# A nanobody against a tryptophan and its helical neighbours

A tryptophan, the bulkiest of the amino acids, marks a helical patch on an antibiotic biosynthesis monooxygenase from Crocinitomicaceae. That patch is the target here, and the binder is a 119-residue nanobody. All the structures and binding outcomes that follow are computed predictions, not measurements.

Target sequence: MSITRIVKMSFKPEHAAAFEAYFLTIKSKVAGQPGCRGVKLLKEKGETGVFFTYSQWDSEVDLNNYRHTETFGQIWPTVKNWFADKAGAWTVEEM

Starting nanobody: QVQLQESGGGLVQAGGSLRLSCAASGITIRSSFLAWYRQTPGKQRERIAIIAPGGQTKYVDSVKGRFTISRDDAKNTMYLQMNSLIPEDTAVYYCNLFQIINSEIYKFWGRGTQVTVSS

Co-folded model of the target and the binder:
């Protein structure tokens, strides 16, 4: 059953622009993962430092497999160091 | 020491083209994010184009379709091809380089090159 993964990230002002740029390298790496149907970066209007990633997966198993890859293991620790606040994540389904 | 030197600016008539270059020394561009910014008097610098180490690009809407950022890692140089120029493109253009190393961000700037588009 297909699922959607939403991640909210809040960045320190000095890191927000760097994250937006870094996502250019992330997008294709995540989109190329087995079972991934795509990933989008959403930026909150108003230069708040808040971003969301929106990704779609064939199954929760595929998402979980991605989260155990070397790719995820490089991305998440890097961006976590730039957070201004605790990130949020939701796995949801379209109704 | 790291230096970024822009070249290729100048005066051009509306509808014309220019190609800006940014040569880097003291640092390799191969692992770097590279960007062009522009600034008009009294305004903040605006990032208008960026190219990632893997070649992915992004442009602001005002230049999309007219400007092309590129990189030549072997020559340690990036470029901005500017076509269909309009007077609103008149600005000082700056090259920017940054690297992410162990979650740390290292940024460098060129001195800028003037582009003037006459009507």
């Amino acid at each position: 059953m297909s699922i959607t993964r939403i991640v909210k990230m809040s960045f320190k002002p000095e890191h927000a622009a760097a994250f937006e740029a870094y996502f250019l390298t992330i997008k294709s790496k995540v989109a190329g993962q087995p079972g991934c149907r795509g990933v989008k970066l959403l930026k909150e209007k108003g230069e708040t430092g808040v971003f969301f990633t929106y990704s779609q997966w064939d199954s929760e198993v595929d998402l979980n497999n991605y989260r155990h890859t070397e790719t995820f293991g490089q991305i998440w620790p890097t961006v976590k160091n730039w957070f201004a606040d605790k990130a949020g994540a939701w796995t949801v389904e379209e109704m | 020491q790291v230096q970024l030197q822009e070249s290729g600016g100048g005066l051009v008539q509306a509808g014309g083209s220019l190609r800006l270059s940014c040569a880097a020394s003291g640092i390799t561009i191969r692992s770097s994010f590279l960007a062009w910014y522009r600034q008009t008097p009294g305004k903040q610098r605006e990032r208008i184009a960026i190219i990632a180490p893997g070649g992915q690009t992004k442009y602001v809407d005002s230049v999309k379709g007219r400007f092309t950022i590129s990189r030549d890692d072997a020559k340690n140089t990036m470029y901005l091809q500017m076509n269909s120029l309009i007077p609103e493109d008149t600005a000082v253009y700056y090259c920017n380089l940054f690297q992410i190393i162990n979650s740390e961000i290292y940024k460098f700037w060129g001195r800028g090159t003037q582009v003037t588009v006459s009507s």

Numbering runs sequentially along each chain, without an antibody scheme. The tryptophan is the target's W82, which the nanobody meets with its CDR3 loop, while CDR1 and CDR2 lie against the helix bearing the target's A21 and L24. Each round makes one or more replacements in the incumbent, the best nanobody so far.

## Q56N

The nanobody's Q56, in CDR2, rests against the target's L24. What happens when it is shortened to asparagine?

Predicted affinity holds steady, and Q56 stays. N56 still touches L24 and adds a hydrogen bond to its backbone, while the nanobody's F98 loses contact with the target's A18. The two changes may offset each other.

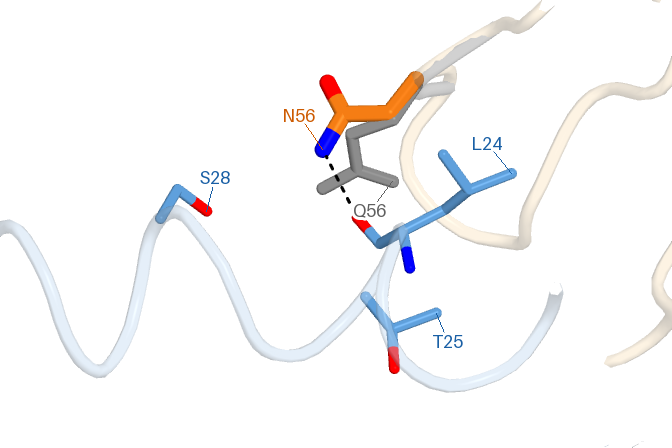
Q56N near the target's L24, T25 and S28, with the old side chain gray, the new one orange and target residues blue. Only one of the repeated predictions is pictured each time, with dashes for its possible hydrogen bonds; the description keeps to bonds found in a majority of the models.

## I50E

I50, also in CDR2, sits against the target's A21. How does glutamate fare there?

It is predicted to weaken binding sharply and is dropped. The model cannot place this variant with confidence. An alanine methyl group offers a carboxylate no partner, so the likely cost is burying a charge on a nonpolar surface.

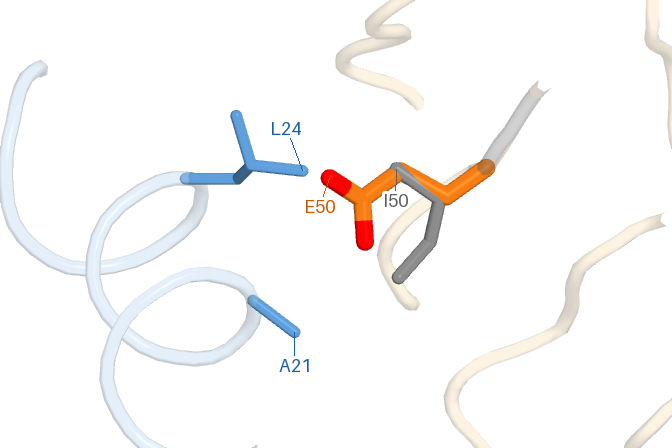
I50E, overlaid on the incumbent's pose, beside the target's A21 and L24.

## P53N

P53 in CDR2 only grazes the target's T25. Does a more flexible, polar asparagine make a difference?

The prediction is a tie, so proline remains. N53 is just as marginal to T25. Elsewhere, the nanobody's K107 gains a hydrogen bond to the backbone of the target's E14, and its A52 slips off the target's L24. Position 53 seems peripheral.

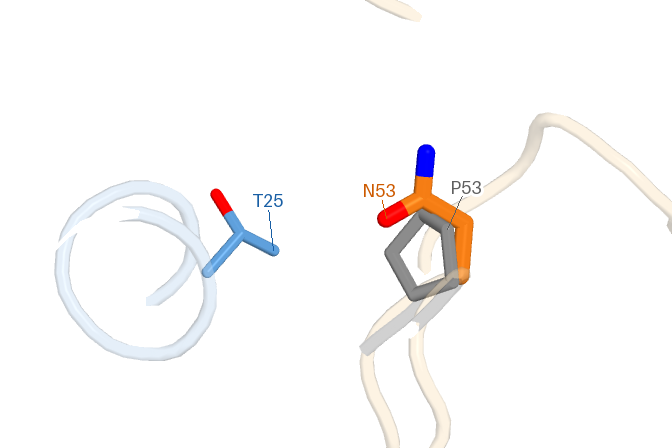
P53N next to the target's T25.

## Q56R, I100W and I105G

Q56 touches the target's L24. In CDR3, I100 lies against the target's Y22 and W82, and I105 against its H15, A18 and W82. What follows from replacing all three?

The variant comes out far behind in the prediction and is discarded. No reliable pose emerges. Tryptophan may crowd one side of W82 while glycine leaves the other bare, but no single replacement can be blamed.

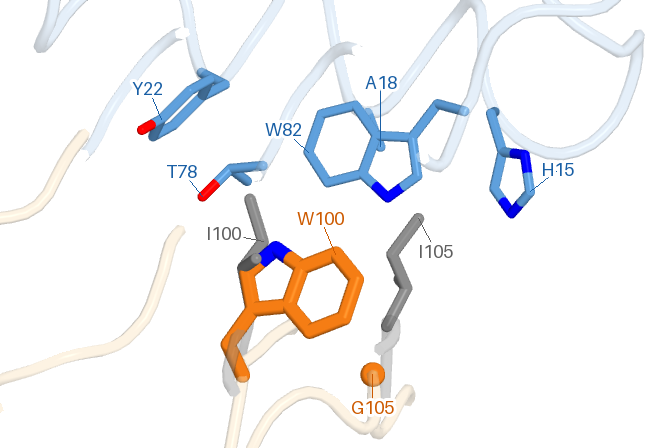
I100W and I105G, overlaid on the incumbent's pose, among the target's H15, A18, Y22, T78 and W82.

## I100Y

The nanobody's I100 touches two target aromatics, Y22 and W82. What does an aromatic of its own do?

Predicted affinity falls steeply, and isoleucine stays. Again the model finds no convincing placement, this time after a lone replacement. The space probably suits a compact, branched hydrocarbon better than a long ring tipped with a hydroxyl.

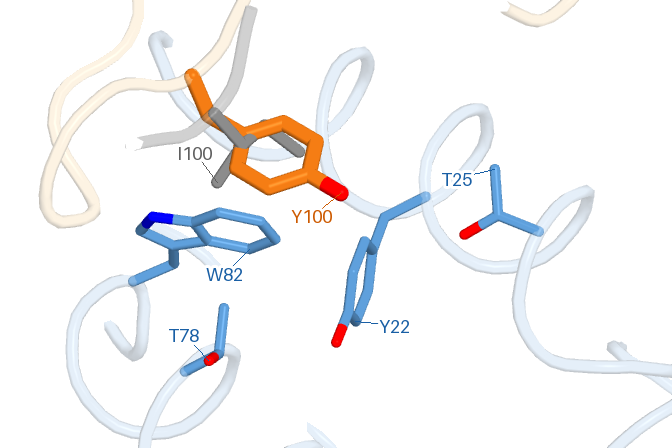
I100Y with the target's Y22, T25, T78 and W82.

## K58F

K58 in CDR2 forms a salt bridge with the target's E20 and leans on its L24. How does phenylalanine compare?

The two are level in the prediction, so lysine is retained. F58 keeps the L24 contact without the salt bridge, and the nanobody's framework residue R47 now touches the target's A17. The bridge appears dispensable, perhaps because water competes for exposed charges.

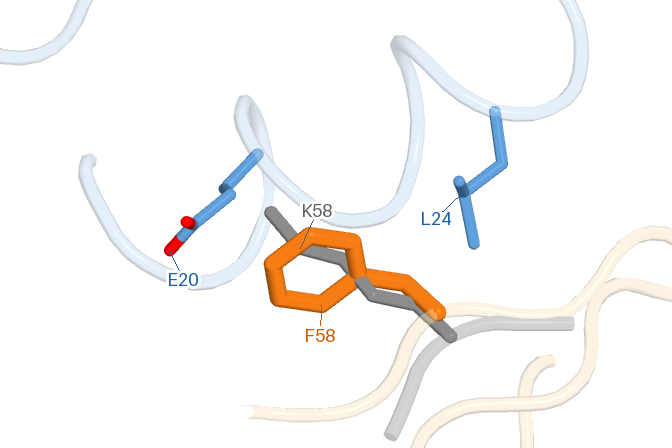
K58F beside the target's E20 and L24.

## S103F

S103 in CDR3 touches and hydrogen-bonds to the target's N81, and its backbone bonds to the target's W82. What does a large ring change?

Predicted binding is essentially unchanged, and serine stays. F103 spreads over the target's P77, T78 and N81, with backbone bonds to N81 and W82. As with P53N, the nanobody's K107 reaches the target's E14 and its A52 leaves L24. Broader contact alone evidently is not enough.

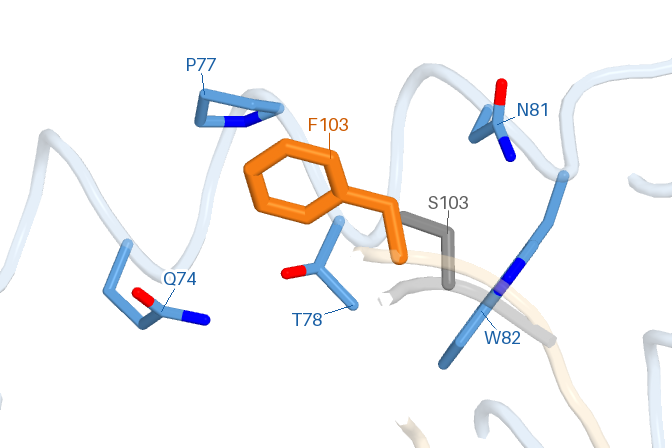
S103F among the target's Q74, P77, T78, N81 and W82.

## Y106H

Y106 in CDR3 has no lasting contact with the target. Does histidine there matter?

It comes out ahead in the prediction, and Y106H joins the incumbent. H106 makes no steady contact either. The nanobody's R47 picks up the target's A17 and its A52 loses L24, but both shifts have also appeared in ties. The contacts do not explain the gain, though an effect on loop shape is possible.

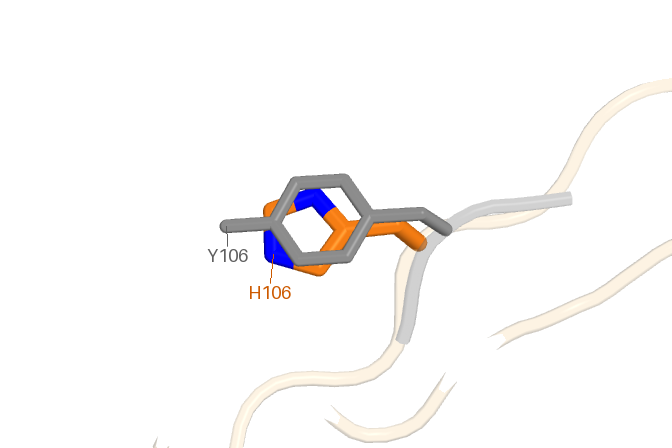
Y106H, with no target residue close enough to be drawn.

## P53R, T57S and I100D

In CDR2, P53 skims the target's T25 and T57 skims its L24, while I100 in CDR3 contacts the target's Y22 and W82. How does this trio of replacements do?

The variant is far less likely to bind, by the model, and is set aside. Its pose is too uncertain to read. Aspartate is the natural suspect, since it would put a charge against two aromatic rings, but the other replacements may contribute.

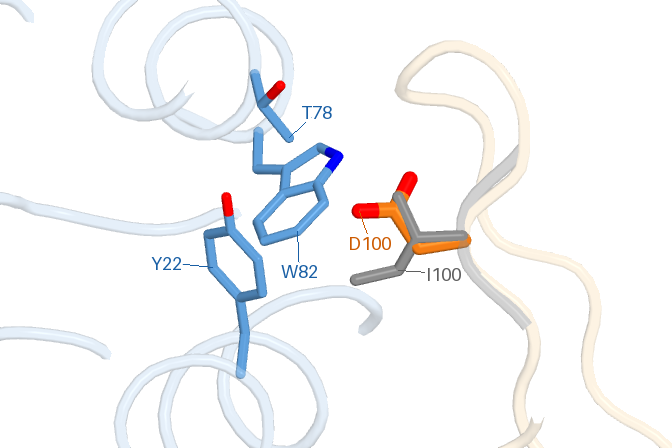
I100D, overlaid on the incumbent's pose, near the target's Y22, T78 and W82.

## Q56E

Q56 still rests on the target's L24. What about glutamate, similar in shape but charged?

Predicted affinity falls, so glutamine remains. E56 keeps the L24 contact, and the nanobody's A52 even regains its own, so lost packing is not the explanation. Negative charge may be unwelcome beside a leucine, on a helix that also carries the target's E20.

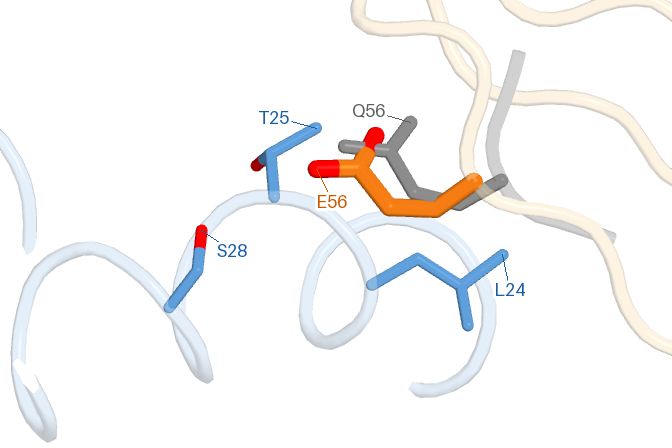
Q56E near the target's L24, T25 and S28.

## I50Y, K58L and I100V

The nanobody's I50 contacts the target's A21, its K58 now touches only L24, and its I100 meets Y22 and W82. Where do tyrosine, leucine and valine leave the design?

Far behind in the prediction, and none is kept. Y50 covers the target's A21 and L24, and L58 touches its E20 and L24, but V100 holds only W82. Losing Y22 could be costly, as could extra bulk at position 50, and this round cannot separate them.

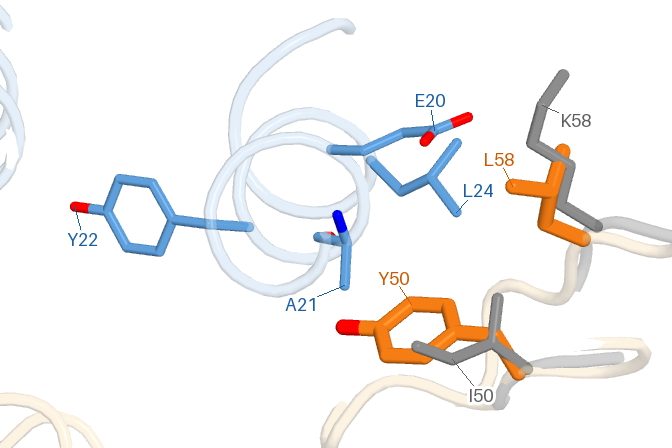
I50Y and K58L by the target's E20, A21, Y22 and L24.

## I50L, Q56K and S103A

I50 and Q56 contact the target's A21 and L24, respectively. S103 now touches and hydrogen-bonds to the target's T78, with its backbone still bonded to W82. What do these replacements do together?

Predicted affinity barely moves, and the incumbent stands. L50 reaches the target's A21 and L24, K56 brushes its L24 and S28, and the nanobody's K58 comes off L24. A103 touches the target's T78 and N81 and preserves the backbone bond. These look like tolerable changes, though opposing effects could cancel.

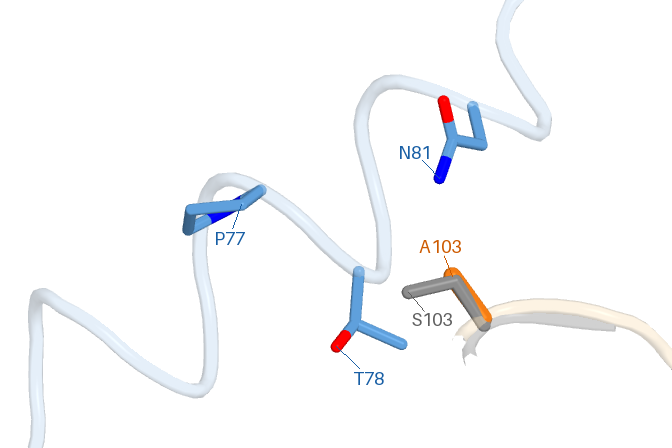
S103A beside the target's P77, T78 and N81.

## S103G

The hydroxyl of S103 bonds to the target's T78. What if the side chain goes altogether?

The model sees no real difference, and serine stays. G103 keeps only the backbone hydrogen bond to the target's W82, which suggests that the serine side chain adds little.

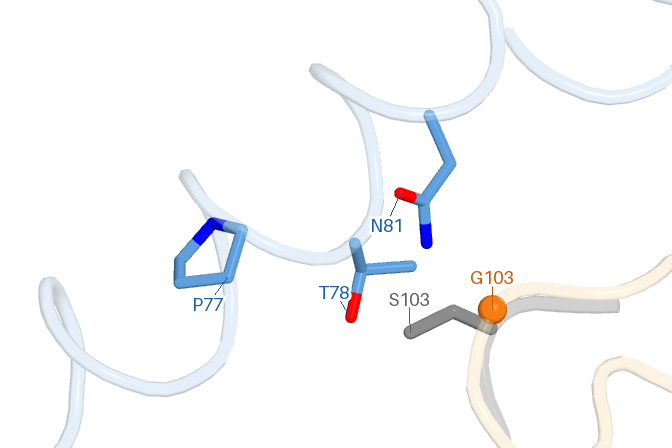
S103G with the target's P77, T78 and N81.

## S103R

S103 again starts from its contacts with the target's T78 and W82. How does long, positively charged arginine fare?

It is predicted to strengthen binding, and S103R is carried forward. R103 lies across the target's P77 and T78, with backbone bonds to N81 and W82. Phenylalanine made similar contacts in an earlier incumbent and only tied, so packing cannot be the whole explanation. Arginine may suit a partly exposed spot, resting its stem on the target with its charge in water.

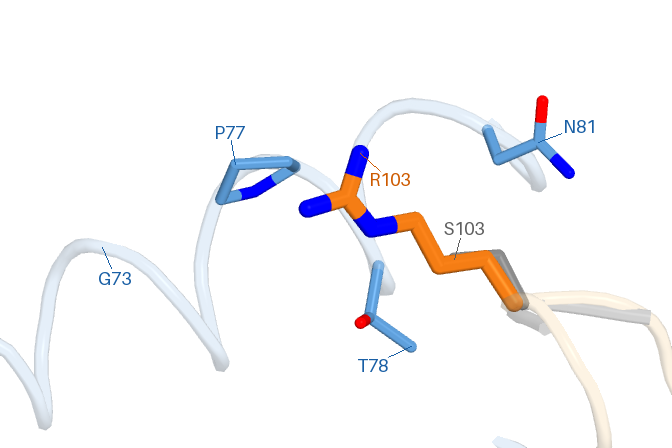
S103R among the target's G73, P77, T78 and N81.

## F33Y

F33 in CDR1 sits against the target's A21, Y22 and T25. Does adding a hydroxyl change anything?

The prediction is a draw, so phenylalanine stays. Y33 keeps those contacts and hydrogen-bonds to T25, while the nanobody's K58 recovers its salt bridge with the target's E20. The new polar bonds may only repay the cost of shedding water.

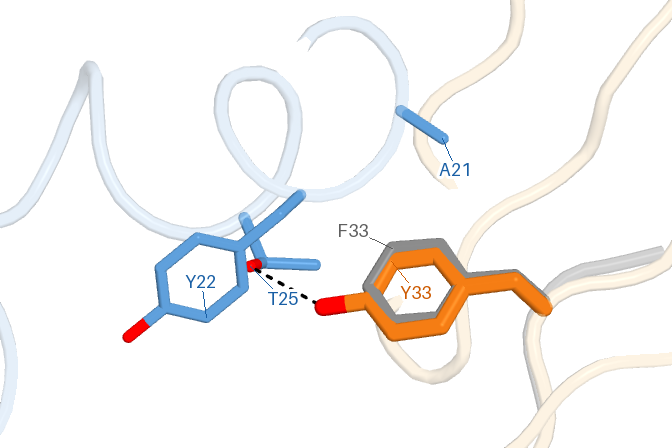
F33Y against the target's A21, Y22 and T25.

## I50V, Q56L and K107S

I50 touches the target's A21, Q56 touches its L24, and K107 in CDR3 hydrogen-bonds to the backbone of its E14. What comes of valine, leucine and serine?

Predicted affinity rises, and all three enter the incumbent. Yet their contacts are lighter: V50 just brushes the target's A21 and L24, L56 grazes L24, and S107 has no steady partner. The contacts leave the gain unexplained. Small or nonpolar groups might let CDR2 settle more comfortably, but no one replacement can take the credit.

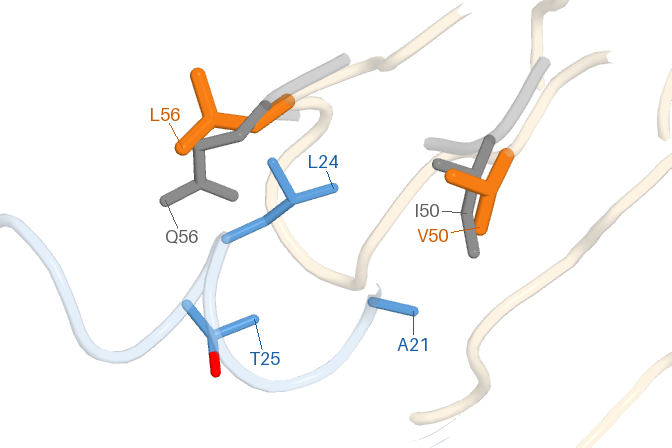
I50V and L56 from the Q56L replacement, near the target's A21, L24 and T25.

## F33W, K58R and R103L

F33 contacts the target's A21, Y22 and T25, and K58 its L24. R103 covers the target's P77 and T78, with backbone bonds to N81 and W82. How does this combination compare?

It comes out behind in the prediction and is not adopted. The earlier contacts all survive. In addition, W33 bonds to the backbone of the target's A21, R58 forms a salt bridge with its E20, L103 touches its N81, and the nanobody's I100 reaches T78. These contacts do not account for the decline, which could reflect tryptophan's bulk or the loss of R103.

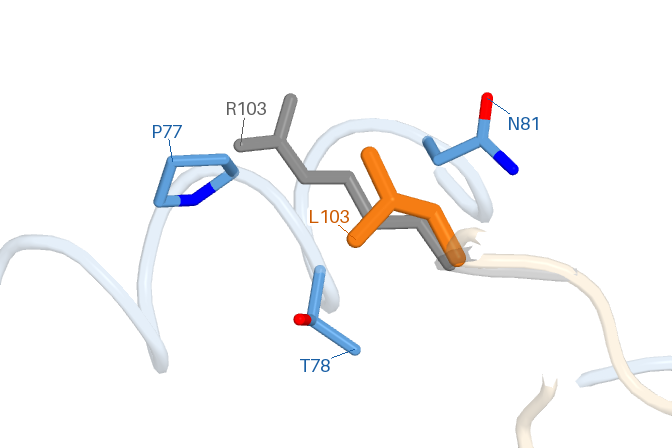
R103L beside the target's P77, T78 and N81.

## The resulting nanobody

The best design overall carries I50V, Q56L, S103R, Y106H and K107S. It comes out far ahead of the start in the prediction, with a confidently modelled interface.

Final sequence: QVQLQESGGGLVQAGGSLRLSCAASGITIRSSFLAWYRQTPGKQRERIAVIAPGGLTKYVDSVKGRFTISRDDAKNTMYLQMNSLIPEDTAVYYCNLFQIINREIHSFWGRGTQVTVSS

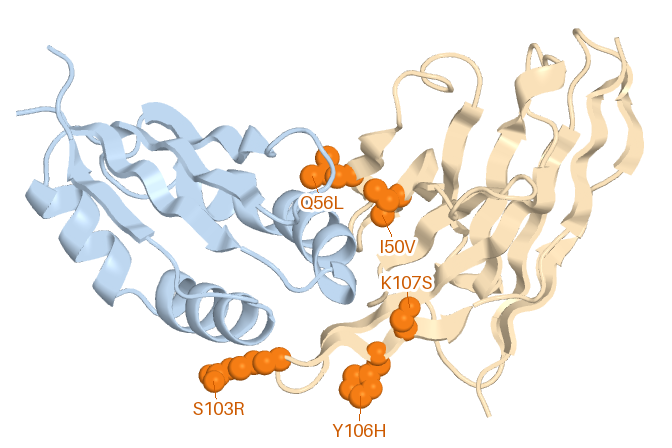
The whole final complex, with the target pale blue, the nanobody pale orange and side chains that differ from the start as orange spheres.

## What this target wants

The predictions favor a nonpolar core around the target's W82 and A21. The nanobody's I100 meets Y22 and W82, and I105 meets H15, A18 and W82. Its F33 covers A21, Y22 and T25, and F98 covers A18 and A21. Isoleucine looks safest at 100, since every variant replacing it falls far behind, although only tyrosine is tried alone. Position 33 accepts phenylalanine or tyrosine. F98 is never varied, and I105 only in combination.

At the rim, the predictions favor arginine at nanobody position 103, lying over the target's P77 and T78 with its backbone bonded to N81 and W82. The framework's R47, also never varied, ends up bonded to the backbone of the target's A17 and paired with E20. The nanobody's A52 and K58 rest on the target's L24, and 58 needs no charge. Modest aliphatic side chains suit 50, leucine is accommodated at 56, and histidine is favored at 106 without steady contact.

The predictions argue against glutamate at 50 or 56, against a bulky ring at 100, and against assuming that more contacts mean a better design.